# Fitting a minibinder to the sheet and loops of an SsgA family protein

How do you grip a protein surface where oily side chains lie among charged and polar ones? Nonpolar groups need covering, while any polar group that loses its water needs a new partner. That is the problem posed by this site on an SsgA family sporulation and cell division regulator from Streptomyces. All structures and binding effects described here come from computation, and none from experiment.

Target sequence: MTITQPLRMSLIFSDTEVPIPAVLIYHSRDPYAVLLDTNMGTESHAVWTFARDLLADGISAPGSVGDGDVRIMRHAYGAVFMSFTSPEGMALAEVDADDIDAFLTKSYATVPEGTEREHLGMDAELAHLLGEAA

Starting binder: MRYYELILETPDASFRIVKYEDGRVEYDIEAYREDEPPPEFEQFVDGDNPVKIYYDYERNIVTVIAIDENGEIREYESRVERLEFRRI

Here is the predicted structure of the unmutated complex.
């Protein structure tokens, strides 16, 4: 089962803020991960994969979480900030927290926290192994 | 071009936020004392680094959100003692 959630996301620069197309994607057969698809249809198109737990932790309390290419910080007024690091540089984005809450609500309704292993079907586990080899 | 300007006075510095109709922003931070350094994020406002400065109504604070050179999201907060708003 696939869950999608459009995000109201803006890239933050030193002197402007630019809204960009963004979608969170959750596949119940890969229950630990989420995909963030940004700038679809452009040369800036990027897909970021990270833990659903990272996203949930990032919005549950003040402060920054993550220590890789994706970091998340929740702010009190409904905004969530995300940073993205790549060889080309670093980016800061602001995302409406309600959109992230809606996504997490849908994903946890489909695959409850602590039940992720039960949704790794034998076909899904095998597909991961064979996909890496194929 | 139309814009609005928000001036936030805190114990140590004045924060000026200008937003233009076309999405451009201007930020200025001015410390009241010359011998006291500006808030820790002032150097990010003067550079090319991504930064956002805004007024948090419910907590009556000015907030600075920026990325440091390592990609870490940094937050600075200061209590607002006086606020001026203008719209042209």
């Amino acid at each position: 089962m696939t869950i999608t959630q459009p995000l109201r996301m803006s890239l933050i620069f030193s002197d402007t803020e630019v809204p960009i197309p963004a979608v969170l994607i959750y596949h119940s057969r890969d229950p630990y991960a989420v995909l963030l698809d940004t700038n679809m249809g452009t040369e800036s198109h990027a897909v970021w994969t990270f833990a659903r737990d990272l996203l949930a932790d990032g919005i549950s309390a003040p402060g920054s979480v993550g220590d890789g290419d994706v970091r998340i910080m929740r702010h009190a007024y409904g905004a969530v900030f995300m940073s993205f690091t790549s060889p080309e540089g670093m980016a800061l984005a602001e995302v409406d927290a309600d959109d992230i809450d809606a996504f997490l609500t849908k994903s946890y309704a489909t695959v409850p926290e602590g039940t992720e292993r039960e949704h790794l079907g034998m076909d899904a586990e095998l597909a991961h192994l064979l996909g890496e080899a194929a | 071009m139309r814009y609005y300007e928000l001036i936030l006075e805190t114990p140590d510095a004045s924060f000026r936020i200008v937003k233009y109709e076309d999405g451009r922003v201007e930020y200025d931070i001015e410390a009241y004392r010359e011998d006291e350094p500006p808030p820790e994020f002032e150097q990010f406002v003067d550079g090319d680094n991504p930064v956002k400065i805004y007024y948090d109504y419910e907590r009556n604070i000015v907030t600075v959100i920026a990325i440091d050179e390592n990609g870490e999201i940094r937050e600075y907060e200061s209590r607002v003692e006086r606020l001026e708003f203008r719209r042209i």

Mutations always belong to the binder. Each variant is made from, and compared with, the best design so far, called the template.

## Strand 6 and the neighbouring loops

The binder's Val51 grazes target Ile12, Phe13 and Ser14, while its Ile73 rests against target Met73, Phe81, Met82 and Ser83. Is V51Y/I73Q likely to strengthen binding? No, it probably weakens it greatly, and no reliable bound arrangement emerges. A polar amide may suit that oily patch poorly, though the bulky tyrosine could also be responsible.

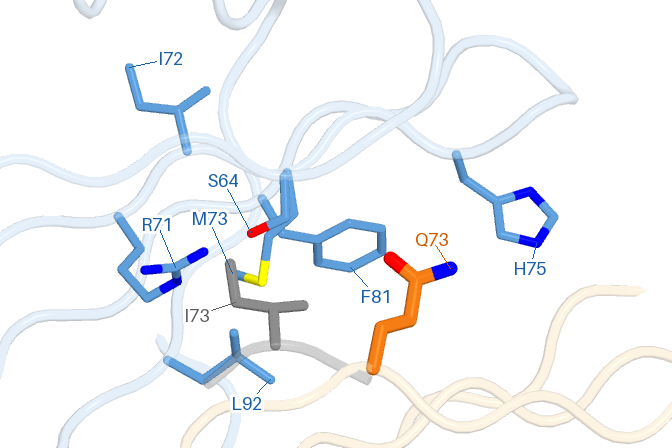
I73Q near target Met73 and Phe81, with the old side chain gray, the new one orange and target residues blue. These views use one predicted model apiece and draw its polar contacts as dashes; only those that persist from model to model count as bonds in the text.

Binder Pro50 leans on target Leu92, Glu72 forms a salt bridge with target Arg71, and Glu75 touches target Met73 and hydrogen-bonds to target His75. How would binding shift with P50T/E72R/E75A? It would likely weaken sharply. The complex is too uncertain to inspect, but facing arginine with arginine and removing a hydrogen-bond partner are both plausible costs.

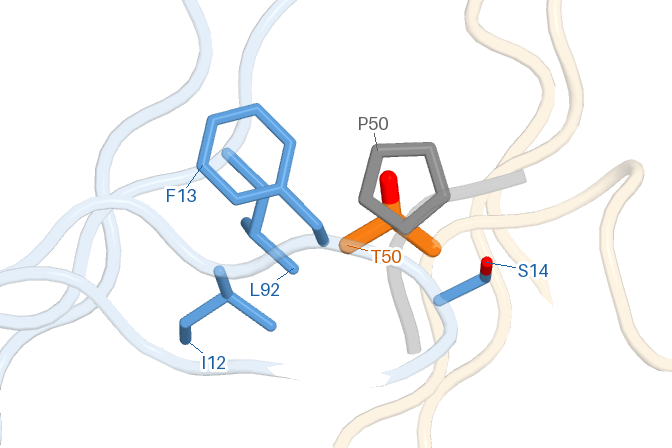
P50T, overlaid on the template's pose, with target Ile12, Phe13 and Leu92.

Binder Asn49 just reaches target Ser14, and Val51 skims the same stretch. How does N49H/V51I bind compared with the template? It is predicted to bind more weakly, with no dependable placement. Both side chains grow, but such light starting contacts do not explain the loss.

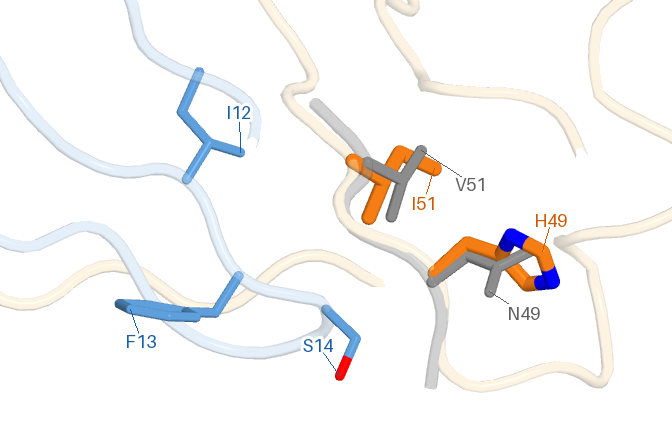
N49H/V51I beside target Ile12, Phe13 and Ser14.

Binder Asp48 brushes target Ser14, Asn70 brushes target Arg71 and Met90, and Ile73 covers the patch around target Phe81. Is D48I/N70D/I73L likely to help? No, binding probably weakens, and the docking is unresolved. Leucine is as oily as isoleucine but branches differently, which might matter, although the three effects cannot be separated.

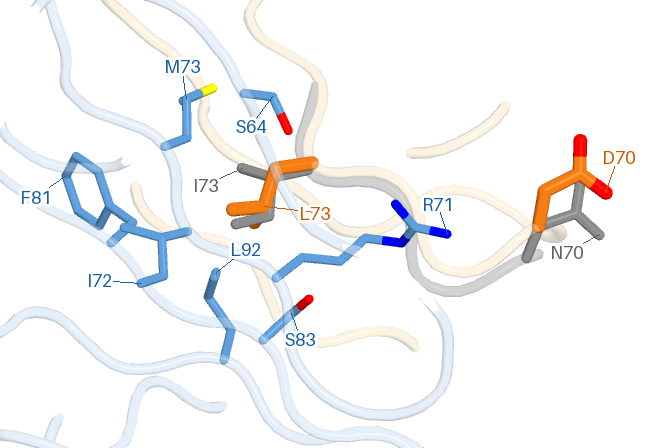
N70D/I73L near target Arg71, Met73 and Phe81.

What would happen with N49Y alone, replacing the binder asparagine that skirts target Ser14? Binding would likely weaken. The prediction settles on no clear complex, and the asparagine's faint contact offers no explanation.

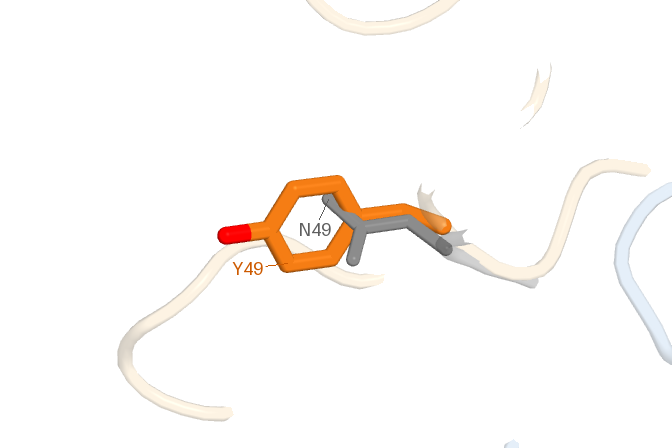
N49Y, with no target residue close enough to draw.

## Strand 3 and the middle of the sheet

The backbone of binder Gly23 hydrogen-bonds to target Thr16, and Tyr27 lightly meets target Ser14 and Glu17. How does G23I/Y27D compare with the template? It is expected to bind more weakly, and its position is uncertain. Isoleucine may restrict a backbone that glycine leaves flexible, and aspartate may repel target Glu17.

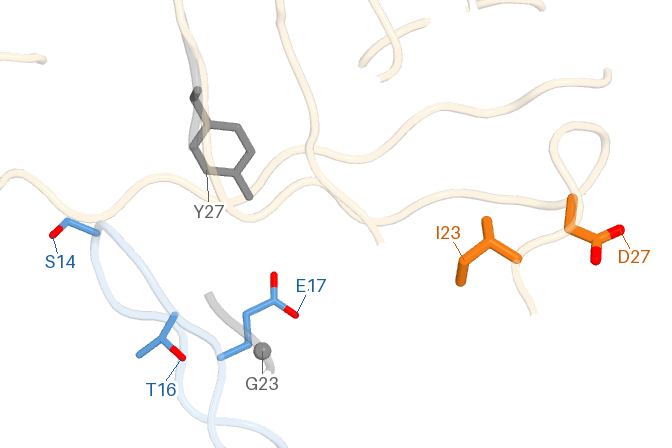
G23I/Y27D, overlaid on the template's pose, with target Ser14, Thr16 and Glu17.

Binder Pro50 meets target Leu92, Ile67 lies against target Ser83, Met90, Ala91 and Leu92, and Asn70 hovers by target Arg71 and Met90. Is P50T/I67V/N70D likely to tighten binding? No, it probably loosens it considerably, leaving no trustworthy complex. Two of the mutations reduce the nonpolar surface facing target Leu92, which may be the trouble.

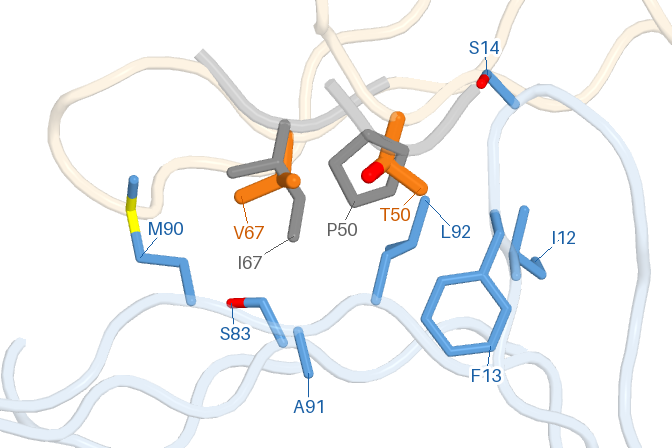
P50T/I67V with target Met90, Ala91 and Leu92.

Binder Lys52 lies along target Ile12, Phe81 and Glu94 and forms salt bridges with target Glu17 and Glu94. How would binding respond to K52R? It would likely fall steeply, with no convincing fit. Since the charge is preserved, shape is the probable cause: arginine's broad, flat tip may not fit where lysine's slender chain reaches both acids.

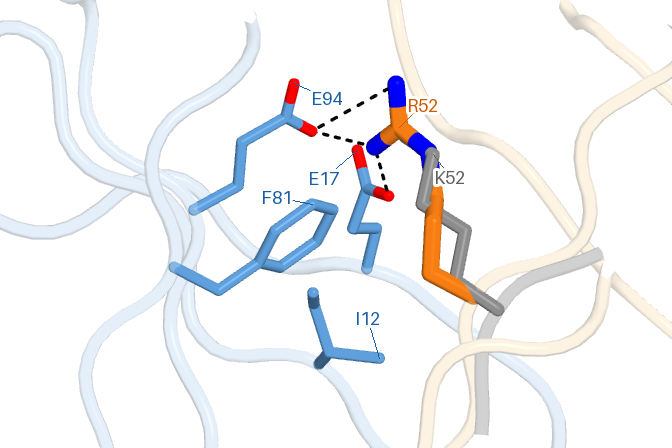
K52R among target Ile12, Glu17, Phe81 and Glu94.

Binder Ile67 contacts target Ser83, Met90, Ala91 and Leu92. How does I67L bind relative to the template? It is predicted to bind much more tightly, and it becomes the new template. Leucine keeps the same neighbours, while binder Glu77 gains a hydrogen bond to target His75. Moving the branch one carbon away from the backbone probably lets the side chain, and the sheet around it, settle better.

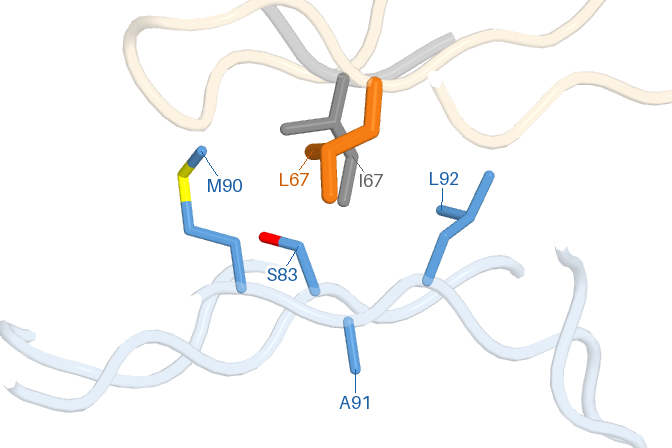
I67L against target Ser83, Met90, Ala91 and Leu92.

## The loops and the periphery

In this template, binder Asp48 grazes target Ser14, Pro50 contacts target Ile12, Phe13 and Leu92, and Gly71 skims target Arg71, Ser83 and Met90. Is D48S/P50N/G71N likely to strengthen binding? No, it probably weakens it. Yet hydrogen bonds multiply: binder residues 48 through 51 bond to target Ser14, Asn50 to the backbone of target Ile12, and Asn71 to target Thr85. These may merely replace bonds to water, without repaying the loss of proline's rigidity and nonpolar contact.

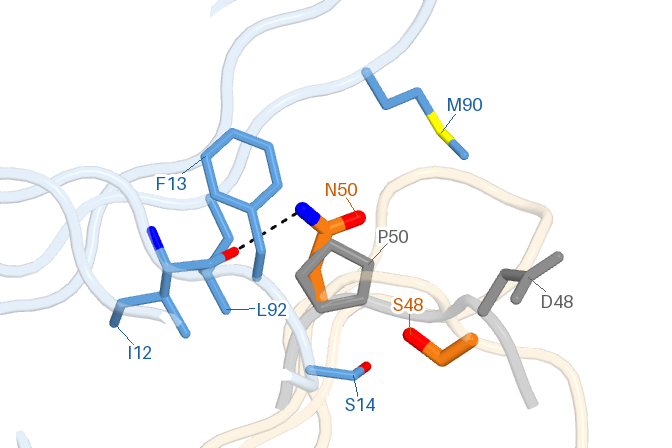
D48S/P50N near target Ile12, Phe13, Ser14 and Leu92.

Binder Ala13 has no lasting target contact, Arg59 leans on target Tyr77, and Asn70 just meets target Met90. How would binding shift with A13G/R59H/N70D? It would probably strengthen, and all three mutations are carried forward. Gly13 stays out of contact, His59 keeps the tyrosine contact, and Asp70 makes a backbone hydrogen bond with target Arg71. Ring against ring, or an acid near arginine, could help, but neither is isolated, and N70D has also appeared in variants that fared worse.

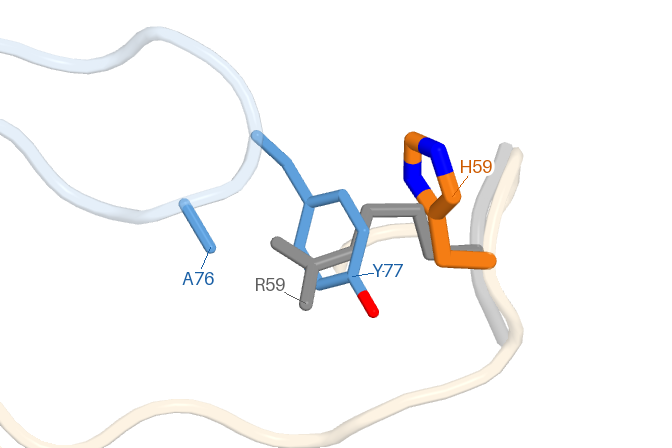
R59H beside target Ala76 and Tyr77.

Binder Glu42, in the helix, makes no steady target contact, and Asn49 still brushes target Ser14. How does E42R/N49Y compare? It is predicted to bind more tightly and becomes the template. Arg42 has no steady contact either, and Tyr49 only grazes target Phe13 and Ser14. Elsewhere, binder Lys19 gains a salt bridge to target Glu17 and Tyr54 meets target Phe81, while Val51 loses a backbone bond to target Phe13. N49Y alone fared worse on the starting design, so the gain may depend on Arg42 or on the intervening mutations.

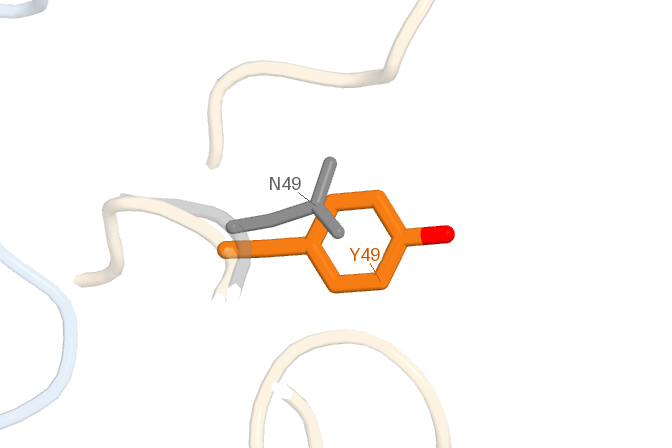
N49Y, with no target residue within drawing range.

## The two edges of the interface

Binder Val25 touches target Asp15 and pairs with its backbone, Leu67 contacts target Met90, Ala91 and Leu92, and Glu69 skims target Met90. Is V25K/L67F/E69F likely to improve binding? No, it probably weakens it greatly. The binder shifts: Lys25 pairs with target Glu17, and Tyr27 takes over target Asp15. Binder Lys19 and Gly23 lose their bonds to target Glu17, and Gly23 also its bond to target Thr16. Phe67 now meets target Met73, Phe81 and Leu92, while Phe69 hardly engages. The larger ring at 67, or lysine's attraction to the glutamate, may pull the strands out of register.

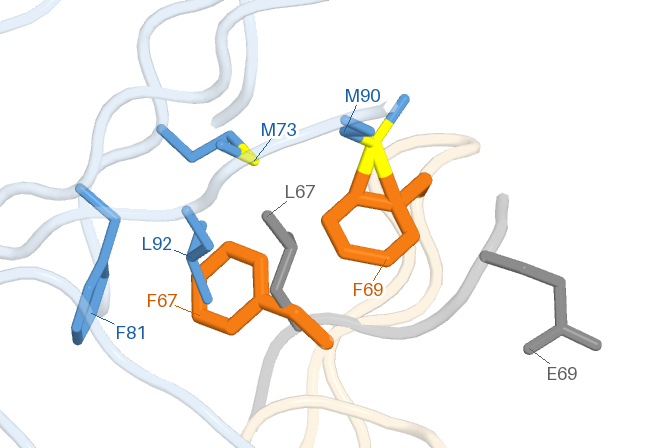
L67F/E69F with target Met73, Phe81, Met90 and Leu92, the old binder overlaid on the new pose.

What would D48N do, at the binder aspartate that grazes target Ser14? Binding would probably not shift, so the template stays. Asparagine makes the same faint contact, suggesting that this charge contributes little.

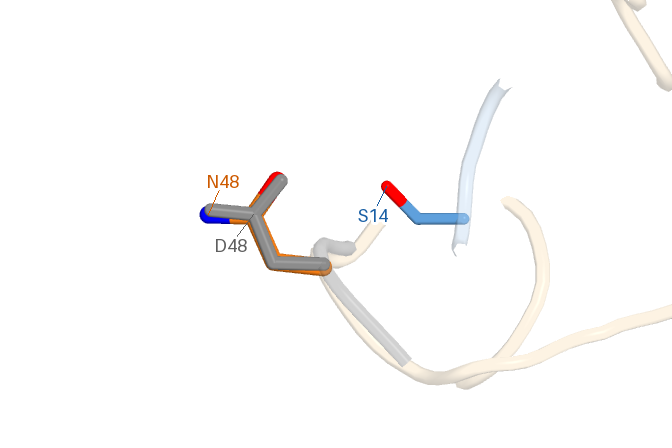
D48N beside target Ser14.

Binder Glu75 rests against target Met73. How does E75L bind compared with the template? It is expected to bind far more weakly. Leu75 contacts target His75 instead, and despite some added packing elsewhere, binder Lys19 and Gly23 lose their bonds to target Thr16 and Glu17. A change here apparently unsettles the opposite edge, so a nearby methionine is no guarantee that an oilier residue will help.

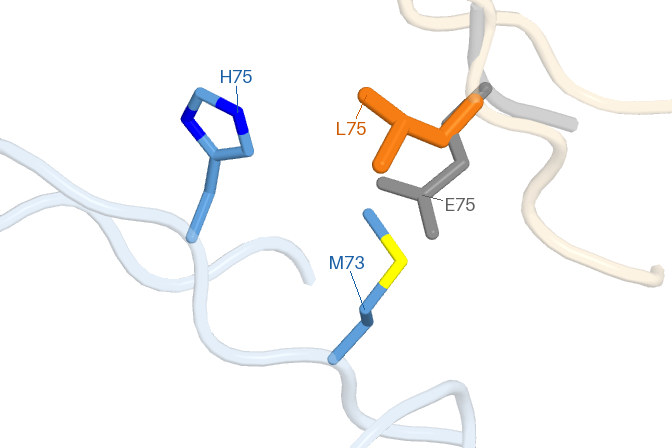
E75L with target Met73 and His75.

Binder Tyr27 now hydrogen-bonds to target Glu17, Asp56 brushes target Tyr77, and His59 lies against that ring. Is Y27D/D56S/H59R likely to strengthen binding? No, it probably weakens it severely. Asp27 puts negative charge beside target Glu17, Ser56 has no steady contact, and Arg59 scarcely reaches the tyrosine. Binder Lys19 and Gly23 again lose their bonds. Repulsion is a plausible contributor that also fits the earlier Y27D variant, though neither tests it alone.

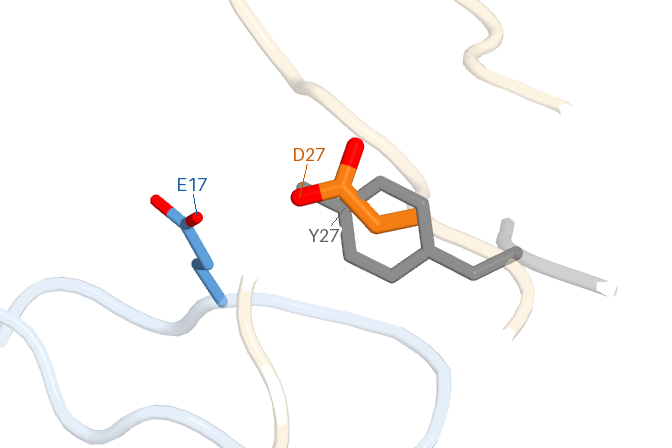
Y27D beside target Glu17, the old binder overlaid on the new pose.

Binder Tyr49 skims target Phe13 and Ser14, Pro50 meets target Leu92, and Asp56 just reaches target Tyr77. How would binding change with Y49K/P50K/D56E? It would likely weaken a great deal. Lys49 grazes target Ser14, Lys50 contacts target Phe13 and Leu92, and Glu56 touches target Tyr77 and hydrogen-bonds to target His75. However, binder Lys19 and Gly23 release target Glu17. Losing proline may loosen the loop, and the new contacts apparently cannot compensate.

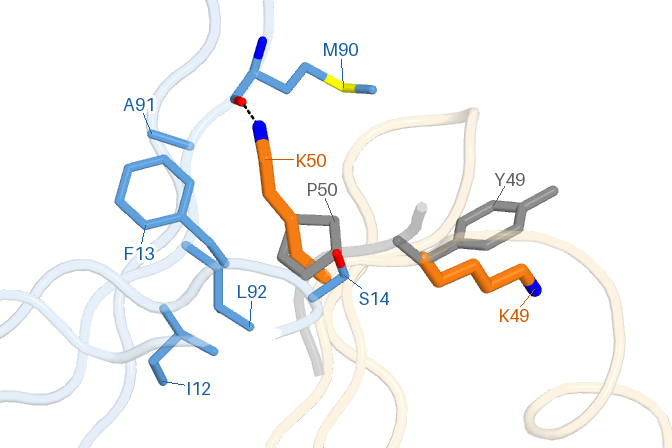
Y49K/P50K near target Phe13, Ser14 and Leu92.

Binder Val25 pairs with target Asp15, Tyr27 bonds to target Glu17, and Asp48 brushes target Ser14. How does V25S/Y27L/D48E compare? Predicted binding is much weaker, with no credible docking. Serine favors strands less than valine does, and leucine lacks tyrosine's hydroxyl, so either could undermine this edge.

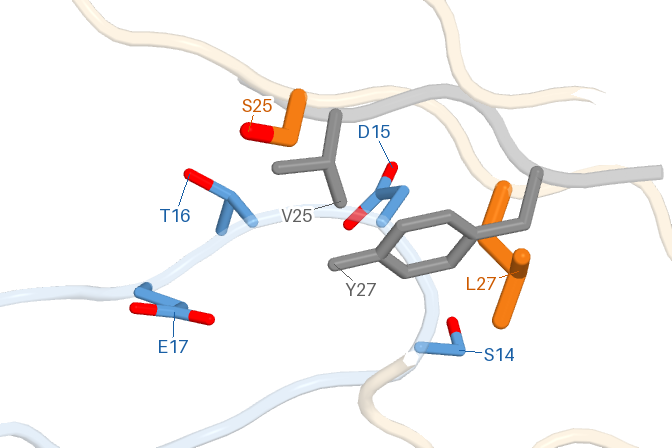
V25S/Y27L along target Ser14, Asp15, Thr16 and Glu17.

Binder Glu69 grazes target Met90, and Ile73 sits among target Met73, Phe81, Met82, Ser83 and Leu92. Is E69V/I73Q likely to strengthen binding? No, it probably weakens it sharply, and the binder cannot be placed reliably. Glutamine at 73 has now accompanied a large loss with two different partner mutations, which suggests, without proving it, that this patch disfavors a polar side chain.

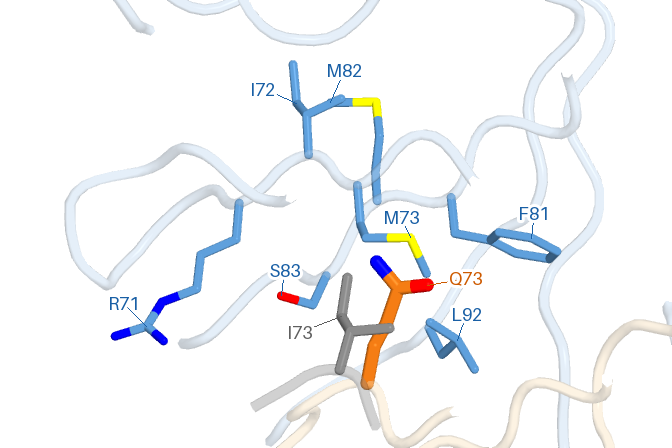
I73Q, overlaid on the template's pose, with target Met73, Phe81 and Leu92.

## What the target asks of a binder

The best design carries A13G/E42R/N49Y/R59H/I67L/N70D. It is predicted to bind far better than the starting design, through a confidently modelled interface.

Final binder: MRYYELILETPDGSFRIVKYEDGRVEYDIEAYREDEPPPEFRQFVDGDYPVKIYYDYEHNIVTVIALDEDGEIREYESRVERLEFRRI

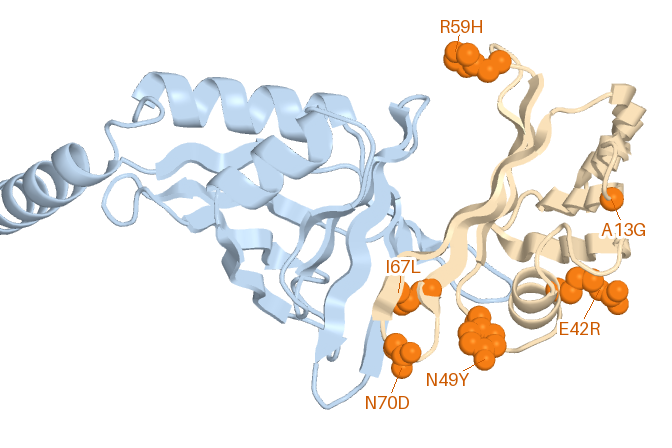
The final complex, with the target pale blue, the binder pale orange and side chains that differ from the start as orange spheres.

The predictions favor a closely fitted nonpolar core. Binder Ile65 and Ile73 cover target Met73 and Phe81, Tyr54 adds to the Phe81 contact, and Leu67 lies against target Met90, Ala91 and Leu92, with Pro50 alongside. The clearest single-mutation lessons concern shape: leucine is favored over isoleucine at 67, and lysine over arginine at 52, where it bridges target Glu17 and Glu94.

At one edge, the models favor backbone pairing from binder Gly23 and Val25 to target residues 15 through 17, with binder Lys19 and Tyr27 offering a positive charge and a hydroxyl to target Glu17. At the other, they retain binder Glu72 by target Arg71, Glu75 by target Met73, Glu77 by target His75, and His59 by target Tyr77.

They argue against leucine at binder position 75 and, less directly because the mutations came in groups, against a polar residue at 73, an acid at 27 or replacing Pro50. Above all, they discourage gaining local contacts at the cost of the bonds around target Glu17.